# Refining a minibinder against a DUF4258 domain-containing protein

The target is a bacterial DUF4258 domain-containing protein, and the sequence shown may be only one domain of it. The binder is an 86-residue minibinder. The structures and the outcomes below all come from computation; nothing was measured at the bench.

Target sequence: MEIAISVTGVPIRLTYERWYHITENHDDLASCFHEVLEAVEKPDVVVRGNSGSYKAARNYGKKKWMVAVYREISKTDGFVITAYFLPTKPKGEVPWQRH

Starting binder sequence: MKKYTLEEAREIVERMLEEALKNGGSYSGYDVGARFINILKRMPDKEDARKMLREMRELLKKFDPEFRAFAEEILDDYESVLDEEQ

In silico complex, binder last:
């Protein structure tokens, strides 16, 4: 299990069990475990998701945005729900953006 | 990377949703949504991808509203990509 600290200071868990589920759905992510954690910890933008989820998005090249979907359960605990690459930045309300 | 026709995409989606319905506790709406956009990314015909996306939304109506909302959140991300590529 590894932890990334969100932009609001919350520890976000990514378990190896969760990682196996994520990679079953996205073969383009198979070697990107650390990039998912890096997107959570050092995103270019965080976009608000449904029902209290957030999308931490980090650019890794032309038309290559890592999106990590995570939830903060409390101020001291959260977890990565899923991840995927998008060719563009995810849309929605932006509570946080890197300068 | 393997490319999908519309018919191939439909077959993969059907099998995946049958598994999700049987094993409800093993899948979340976010997991299904992420799988869906992986399928859509492999459809080179964008009109087919838009049609498959509409069919995915219809199929999600069989699931409870919270599950559907989570899956559709992820589909919305990819629909935005399709809309911007014209």
């Amino acid at each position: 299990m590894e932890i990334a600290i969100s932009v609001t200071g919350v520890p976000i868990r990514l378990t190896y069990e969760r990682w196996y589920h994520i990679t079953e759905n996205h073969d383009d992510l198979a070697s990107c475990f650390h990039e998912v954690l890096e997107a959570v910890e050092k995103p270019d933008v965080v976009v608000r998701g449904n029902s209290g989820s957030y999308k931490a998005a980090r650019n890794y090249g032309k038309k290559k945005w890592m999106v990590a979907v995570y939830r903060e359960i409390s101020k001291t605990d959260g977890f990565v729900i899923t991840a995927y690459f998008l060719p563009t930045k995810p849309k929605g309300e932006v509570p946080w953006q890197r300068h | 990377m393997k490319k999908y026709t519309l018919e191939e995409a439909r077959e993969i989606v059907e099998r995946m949703l049958e598994e999700a319905l049987k094993n409800g506790g093993s899948y979340s709406g976010y997991d299904v949504g992420a799988r869906f956009i992986n399928i859509l990314k492999r459809m080179p015909d964008k009109e087919d991808a838009r049609k498959m996306l509409r069919e995915m939304r219809e199929l999600l109506k069989k699931f409870d509203p919270e599950f559907r909302a989570f899956a559709e959140e992820i589909l919305d991300d990819y629909e935005s990509v399709l809309d911007e590529e014209q």

The target site mixes charge with nonpolar surface. On one side, helix residues R18, H21, D27 and D28 sit near loop residues E24, N25 and H26. In the middle, strands present N50, S53, K55, V69, I81 and Y84. On the other side lie L86 and a loop containing P87, T88, P90 and K91.

The binder met this surface with two helices. From helix 2, D31, K41 and R42 formed salt bridges with R18, D28 and D27, while Y30 lay against V69 and I81. From helix 4, E73 and D77 paired with K55, E84 paired with K91, and I74 rested on Y84. Each variant below was compared with the working design, meaning the best version so far.

## D77A

D77, on helix 4, formed a salt bridge with the target's K55, hydrogen-bonded to Y84 and lay against L86. The substitution to alanine removed its charge and most of its side chain. The variant came out far behind in the prediction, so D77 stayed. The model did not place A77 reliably. The likely reason is that alanine can neither pair with K55 nor hydrogen-bond through its side chain.

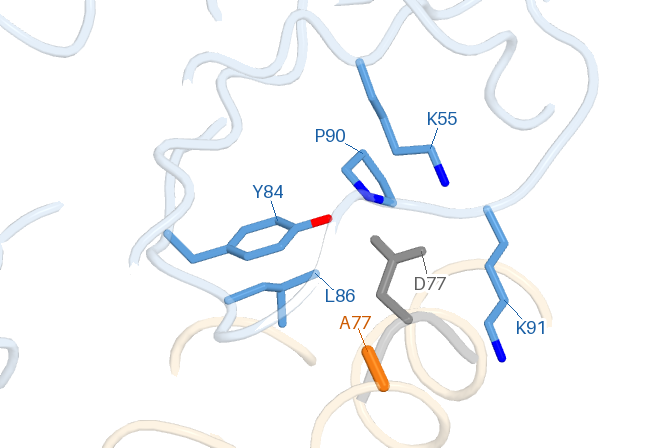
Close-up of D77A, with the old side chain in gray, the new one in orange and target residues including K55, Y84 and L86 in blue. Here and below, any dashes link polar atoms that lie close in one sampled model; the text goes by what most predictions agree on, which may be fewer bonds.

## D77Y

The same aspartate was next replaced with tyrosine, which is large and aromatic but uncharged. The predicted effect was strongly negative, and the working design was unchanged. Again the new residue had no dependable placement. Tyrosine can hydrogen-bond, but it cannot replace the negative charge opposite K55, which probably matters here.

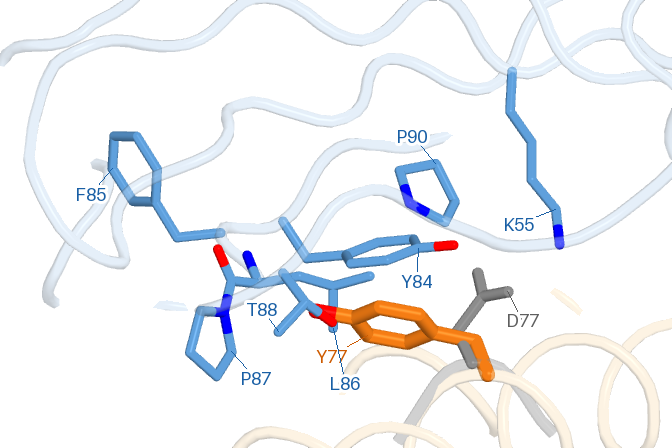
Close-up of D77Y, with the variant laid onto the earlier design's pose near K55, Y84 and L86.

## V81A

V81, further along helix 4, rested on the target's P87. Alanine kept the position nonpolar but made it smaller. This variant outperformed the working design in silico and replaced it. A81 still touched P87, and nearby E84 now also lay against T88. Perhaps the smaller side chain fitted better beside the proline.

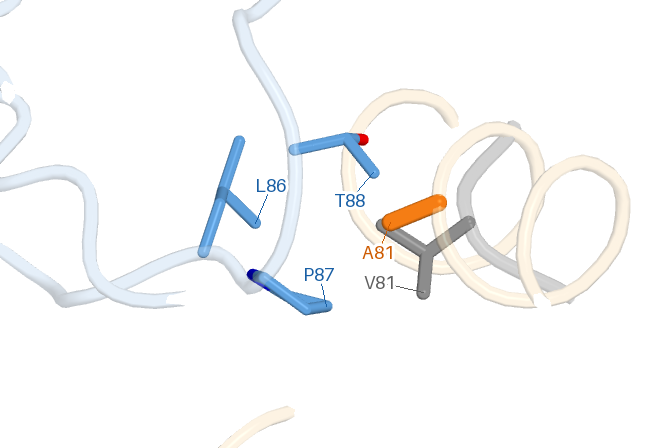
Close-up of V81A beside target residues L86, P87 and T88.

## E84Y

E84, near the end of helix 4, formed a salt bridge with K91 and hydrogen-bonded to T88, touching both residues. Tyrosine offered an aromatic ring instead of a charge. The variant came out behind in the prediction, and E84 was kept. Y84 on the binder still lay against T88, but the link to K91 was gone. Losing a negative charge beside a lysine plausibly explains the result.

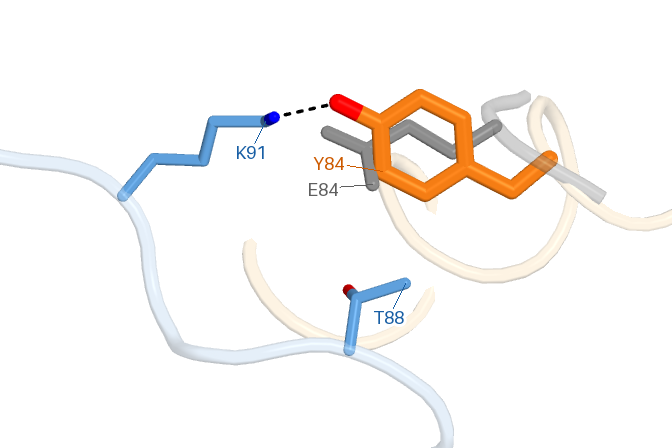
Close-up of E84Y beside target residues T88 and K91.

## D31I/E73L/D77Y

Three acidic residues were replaced together. D31 on helix 2 paired with R18; E73 on helix 4 paired with K55, hydrogen-bonded to N50 and lay against G49; D77 also paired with K55. The triple variant underperformed by a wide margin in silico, leaving the working design in place. None of the new side chains was placed with confidence. Removing three negative charges facing basic residues is a likely cause. D77Y had already done badly alone, but the shares of D31I and E73L cannot be separated.

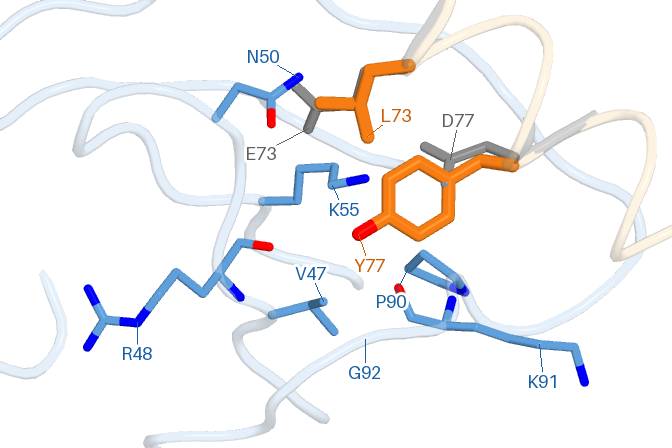
Close-up of E73L and D77Y, with the variant laid onto the earlier design's pose near N50, K55 and K91.

## Y78E

Y78, on helix 4, made only light contact with the target's L86 and P87. Glutamate replaced its aromatic ring with a charged chain. The predicted effect was negative, and Y78 remained. E78 grazed the same two residues, so the contacts alone do not account for the drop. A charge may simply suit this nonpolar patch less well than a ring.

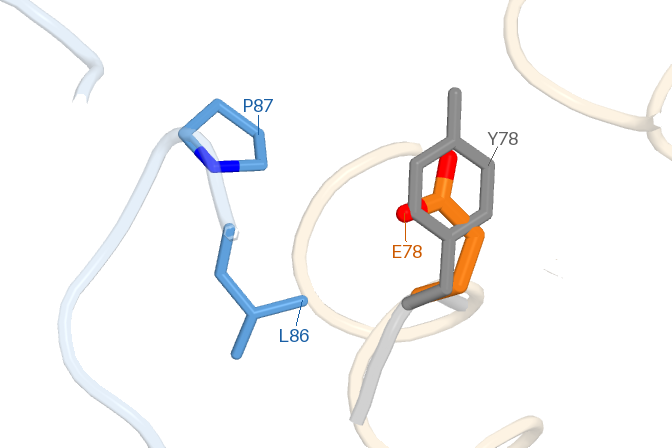
Close-up of Y78E beside target residues L86 and P87.

## S26V

S26 sits in the loop before helix 2 and had no lasting contact with the target. Valine made it larger and nonpolar. In the prediction the variant finished level with the working design, and it was not carried forward. V26 brushed H21, while Y78 settled against P87 elsewhere. Such a slight new contact fits a neutral result.

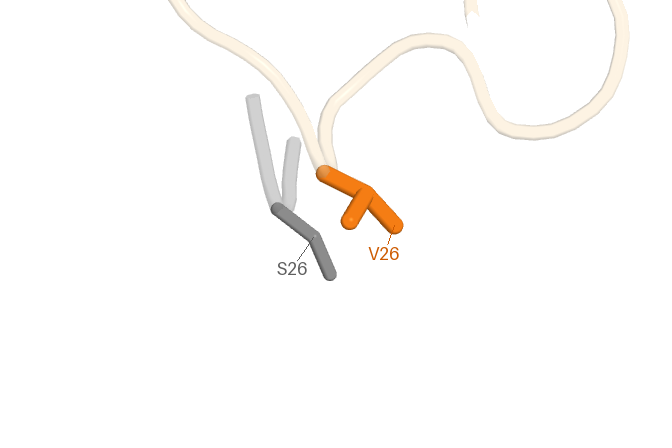
Close-up of S26V, where no target residue is close enough to be drawn.

## Y78N

Y78 was tested again, this time with asparagine, which is smaller and polar. The tyrosine's light contacts with L86 and P87 were again at stake. The variant came out far behind in the prediction and was set aside. N78 only grazed L86, and the salt bridge between the binder's E84 and K91 disappeared. Losing the aromatic surface may have contributed, though the contacts do not show why the drop was so large.

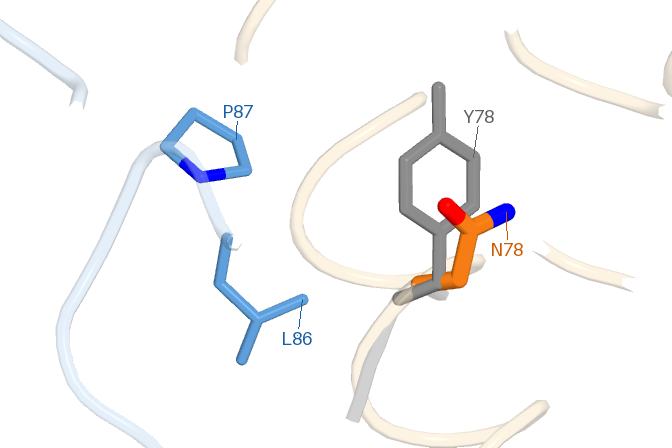
Close-up of Y78N beside target residues L86 and P87.

## F70L/E73T/Y78A

This variant changed three helix 4 positions. F70 lay against N50 and S51, E73 held K55 and N50, and Y78 lightly touched L86 and P87. Together the substitutions underperformed in silico, and none was adopted. L70 made only slight contact, T73 hydrogen-bonded to K55 without a salt bridge, and A78 just reached L86, although D77 gained contact with P90. The lost charge at 73 and the lost ring at 78 are both plausible causes, but the variant cannot divide the blame.

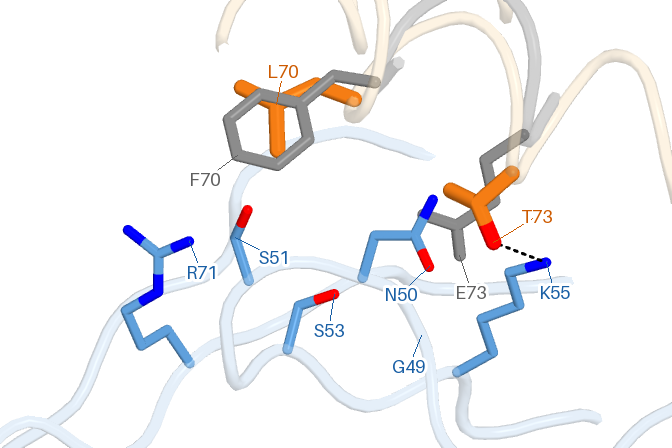
Close-up of F70L and E73T near target residues N50, S51 and K55.

## A34Y

A34, on helix 2, lightly touched H26, T82, A83 and Y84. Tyrosine put a large aromatic side chain in its place. The variant came out behind in the prediction, so alanine stayed. Yet Y34 made more contacts, lying against H26, L29, A83 and Y84 and hydrogen-bonding to D28. The contact list therefore does not explain the loss; crowding by the larger side chain is one possibility.

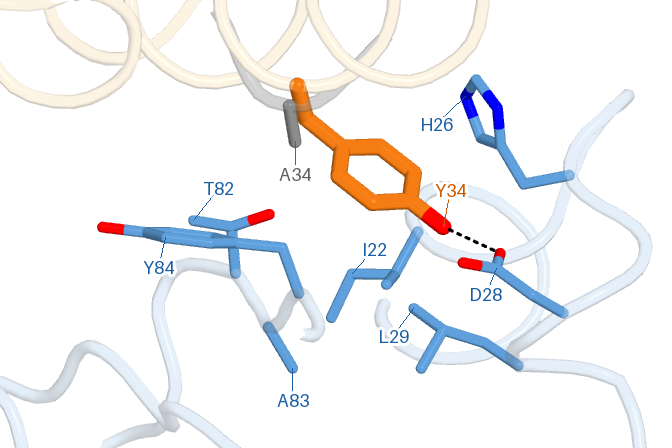
Close-up of A34Y near target residues H26, D28, L29 and Y84.

## R35N

R35, on helix 2, formed a salt bridge with E24, hydrogen-bonded to the backbone of H21 and touched H26. Asparagine was shorter and uncharged. The predicted effect was close to nil, and the working design kept its arginine. N35 lay against N25 and hydrogen-bonded to H26. These new polar contacts may have made up for the lost charge pairing.

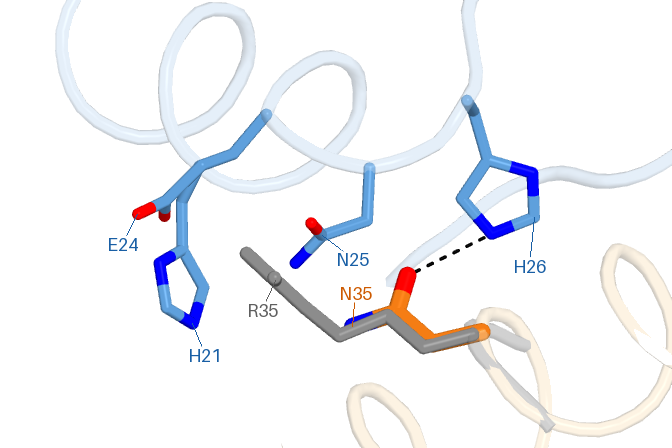
Close-up of R35N near target residues H21, E24, N25 and H26.

## A81E

A81, the alanine introduced earlier, rested on P87. Glutamate brought both length and negative charge to the spot. The variant underperformed severely in silico, and A81 was retained. The model gave E81 no trustworthy position. A charged side chain is probably a poor match for contact with a proline.

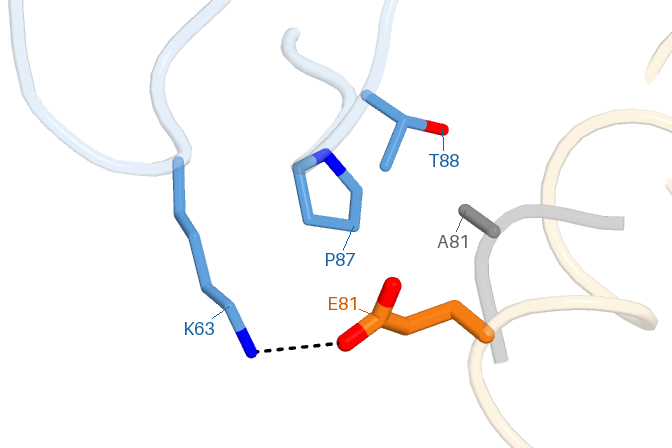
Close-up of A81E near target residues K63, P87 and T88.

## N38T

N38, on helix 2, hydrogen-bonded to the backbone of N25 and lay against H26. Threonine remained polar but had a different shape. The prediction separated the two versions by almost nothing, and N38 stayed. T38 only skimmed N25 and H26. The lost hydrogen bond apparently mattered little to the computed result.

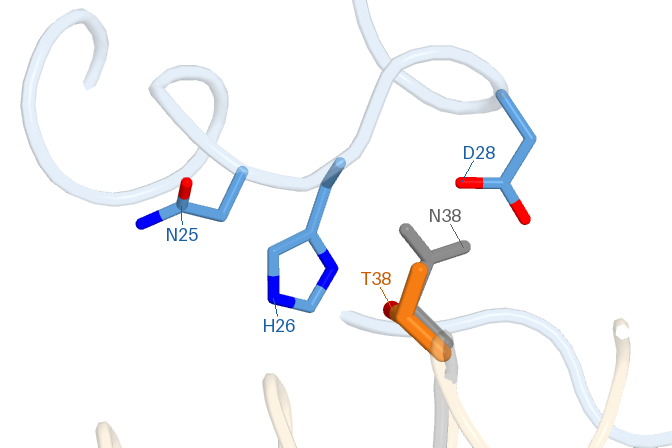
Close-up of N38T near target residues N25, H26 and D28.

## A69W/F70H/E73R

Three neighbors on helix 4 changed at once. A69 made a backbone hydrogen bond to N50, F70 lay against N50 and S51, and E73 paired with K55 while also holding N50. The variant came out behind in the prediction and was not kept. W69 and R73 both rested on N50, and H70 hydrogen-bonded to S51, but the K55 salt bridge was lost. Placing a positive arginine near a positive lysine is a likely problem, though the three effects were not isolated.

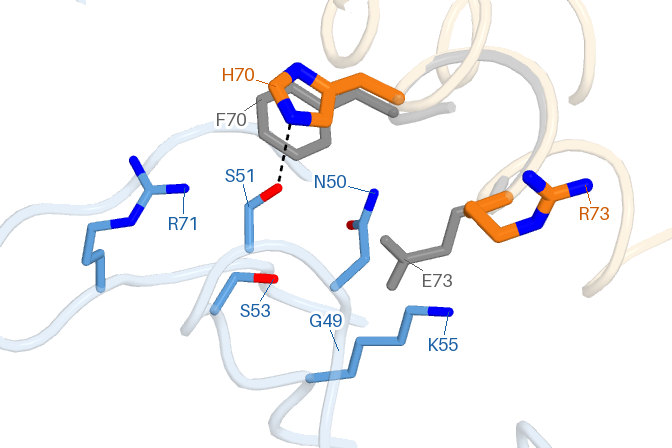
Close-up of F70H and E73R near target residues N50, S51 and K55.

## S26V/F70D/I74V

This variant combined the loop substitution S26V with two on helix 4. S26 had no steady contact, F70 lay against N50 and S51, and I74 rested on Y84. The trio came out ahead in the prediction, and all three substitutions entered the working design. V26 grazed R18 and H21, D70 touched N50 and S51 only lightly, and V74 still rested on Y84. Y27, A34 and Y78 gained contacts with H21, Y84 and L86. Those additions may have helped, but no single substitution can take the credit; S26V alone had been neutral.

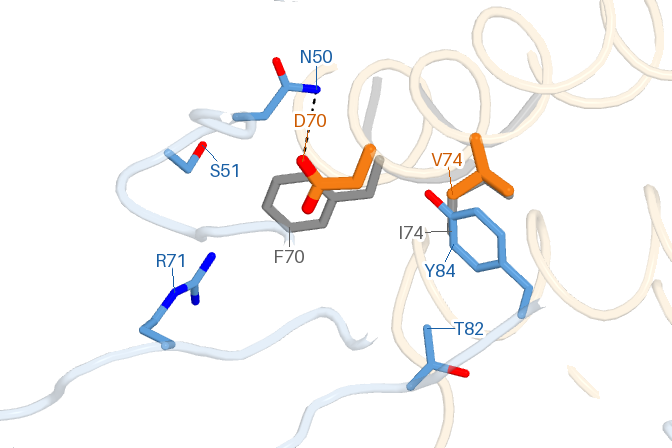
Close-up of F70D and I74V near target residues N50, S51 and Y84.

## E73D

E73 still formed its salt bridge with K55, hydrogen-bonded to N50 and touched G49. Aspartate kept the negative charge on a shorter side chain. This variant outperformed the working design in silico and took its place. D73 kept the salt bridge and its contact with N50, but the hydrogen bonds to N50 were gone, as was R35's pairing with E24. Fewer contacts do not explain a gain. The retained charge is at least consistent with it.

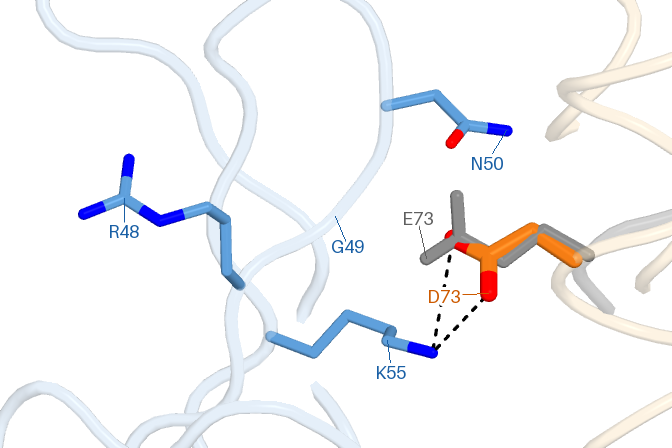
Close-up of E73D near target residues G49, N50 and K55.

## V74Y

V74, the valine brought in with the earlier trio, rested on Y84. Tyrosine was much larger and aromatic. The predicted effect was strongly negative, and V74 stayed. Y74 reached V69, T82 and Y84, but Y30 lost its hydrogen bond to the backbone of N50 and Y27 lost contact with H21. The larger side chain may have disturbed contacts elsewhere that outweighed its own.

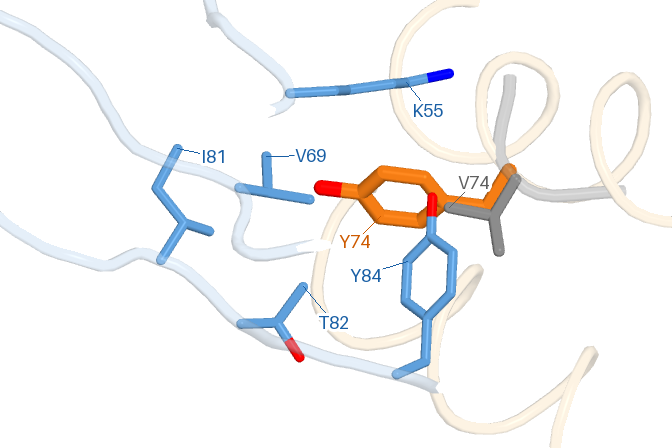
Close-up of V74Y near target residues V69, T82 and Y84.

## Y30F

Y30, on helix 2, hydrogen-bonded to the backbone of N50 and lay against V69 and I81. Phenylalanine kept the ring without the hydroxyl. In the prediction the variant drew level, and it was not carried forward. F30 kept V69 and I81 and also touched N50, S51 and S53. Keeping the aromatic surface probably offset the lost hydrogen bond.

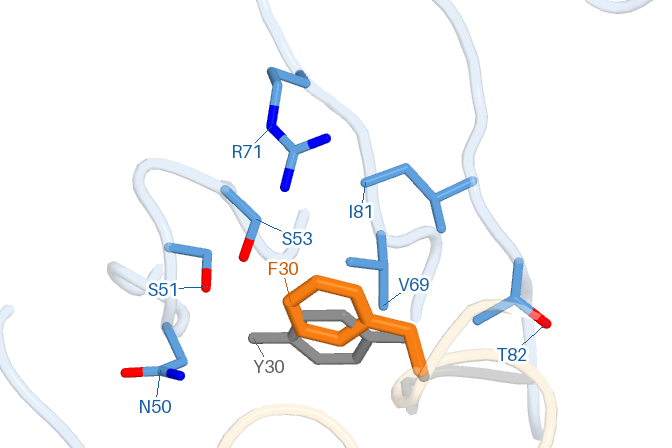
Close-up of Y30F near target residues N50, V69 and I81.

## Y30F/D31M/A81V

The phenylalanine was tried again with two more substitutions. Y30 had its contacts with N50, V69 and I81, D31 paired with R18 and hydrogen-bonded to H21, and A81 rested on P87. The combination matched the working design in silico without improving on it, so none was adopted. F30 still covered V69 and I81, M31 lay against R18 and H21, and V81 touched P87. Nonpolar contact from methionine may have partly replaced the salt bridge, but the combination hides the separate effects.

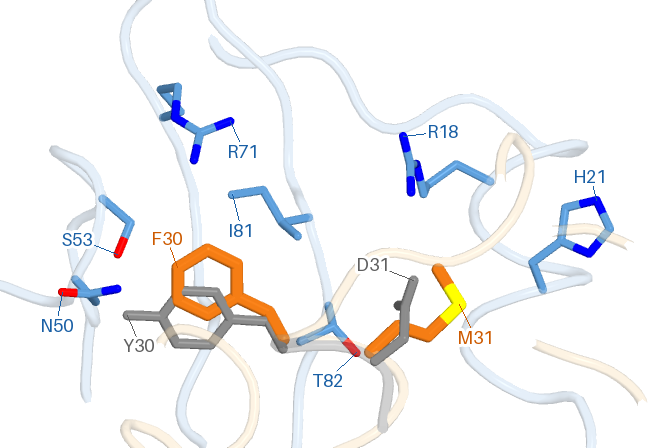
Close-up of Y30F and D31M near target residues R18, H21, N50 and I81.

## The final design

The best design overall was the version completed by E73D. It carried S26V, F70D, E73D, I74V and V81A, and it came out far ahead of the starting design in the prediction.

Final binder sequence: MKKYTLEEAREIVERMLEEALKNGGVYSGYDVGARFINILKRMPDKEDARKMLREMRELLKKFDPEFRADAEDVLDDYESALDEEQ

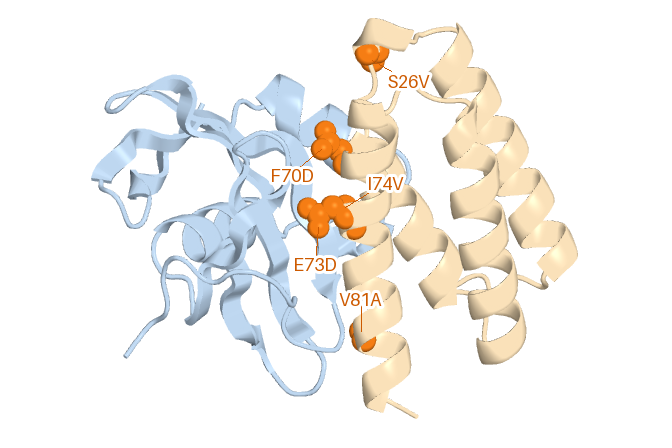
The whole final complex, with the target in pale blue, the binder in pale orange and the side chains that differ from the start as orange spheres.

## What this target wants from a binder

The predictions favor acidic side chains on helix 4 opposite the target's lysines. Position 77 gave the clearest signal: aspartate facing K55 was far better than alanine or tyrosine. Position 73 favored aspartate over glutamate, while threonine and arginine appeared only in combinations that fell behind. Glutamate at 84, facing K91, was favored over tyrosine.

Near L86 and P87, the predictions favor tyrosine at 78 and a small nonpolar residue at 81. Alanine beat valine there at first, though valine later drew level as part of a combination; glutamate did very poorly. Against Y84, valine at 74 was strongly favored over tyrosine, but its advantage over isoleucine was never isolated. Position 34 likewise favored alanine over tyrosine.

On helix 2, an aromatic residue at 30 suits V69 and I81, with or without the hydroxyl. Positions 35 and 38 tolerated the polar replacements tried. D31 faces R18, but its value remains uncertain because it was changed only in combinations. K41 and R42 pair with D28 and D27 and were never tested. What to avoid is clearer: removing the acid at 77, placing a charge against P87, and assuming that a larger side chain with more contacts will be predicted to bind better.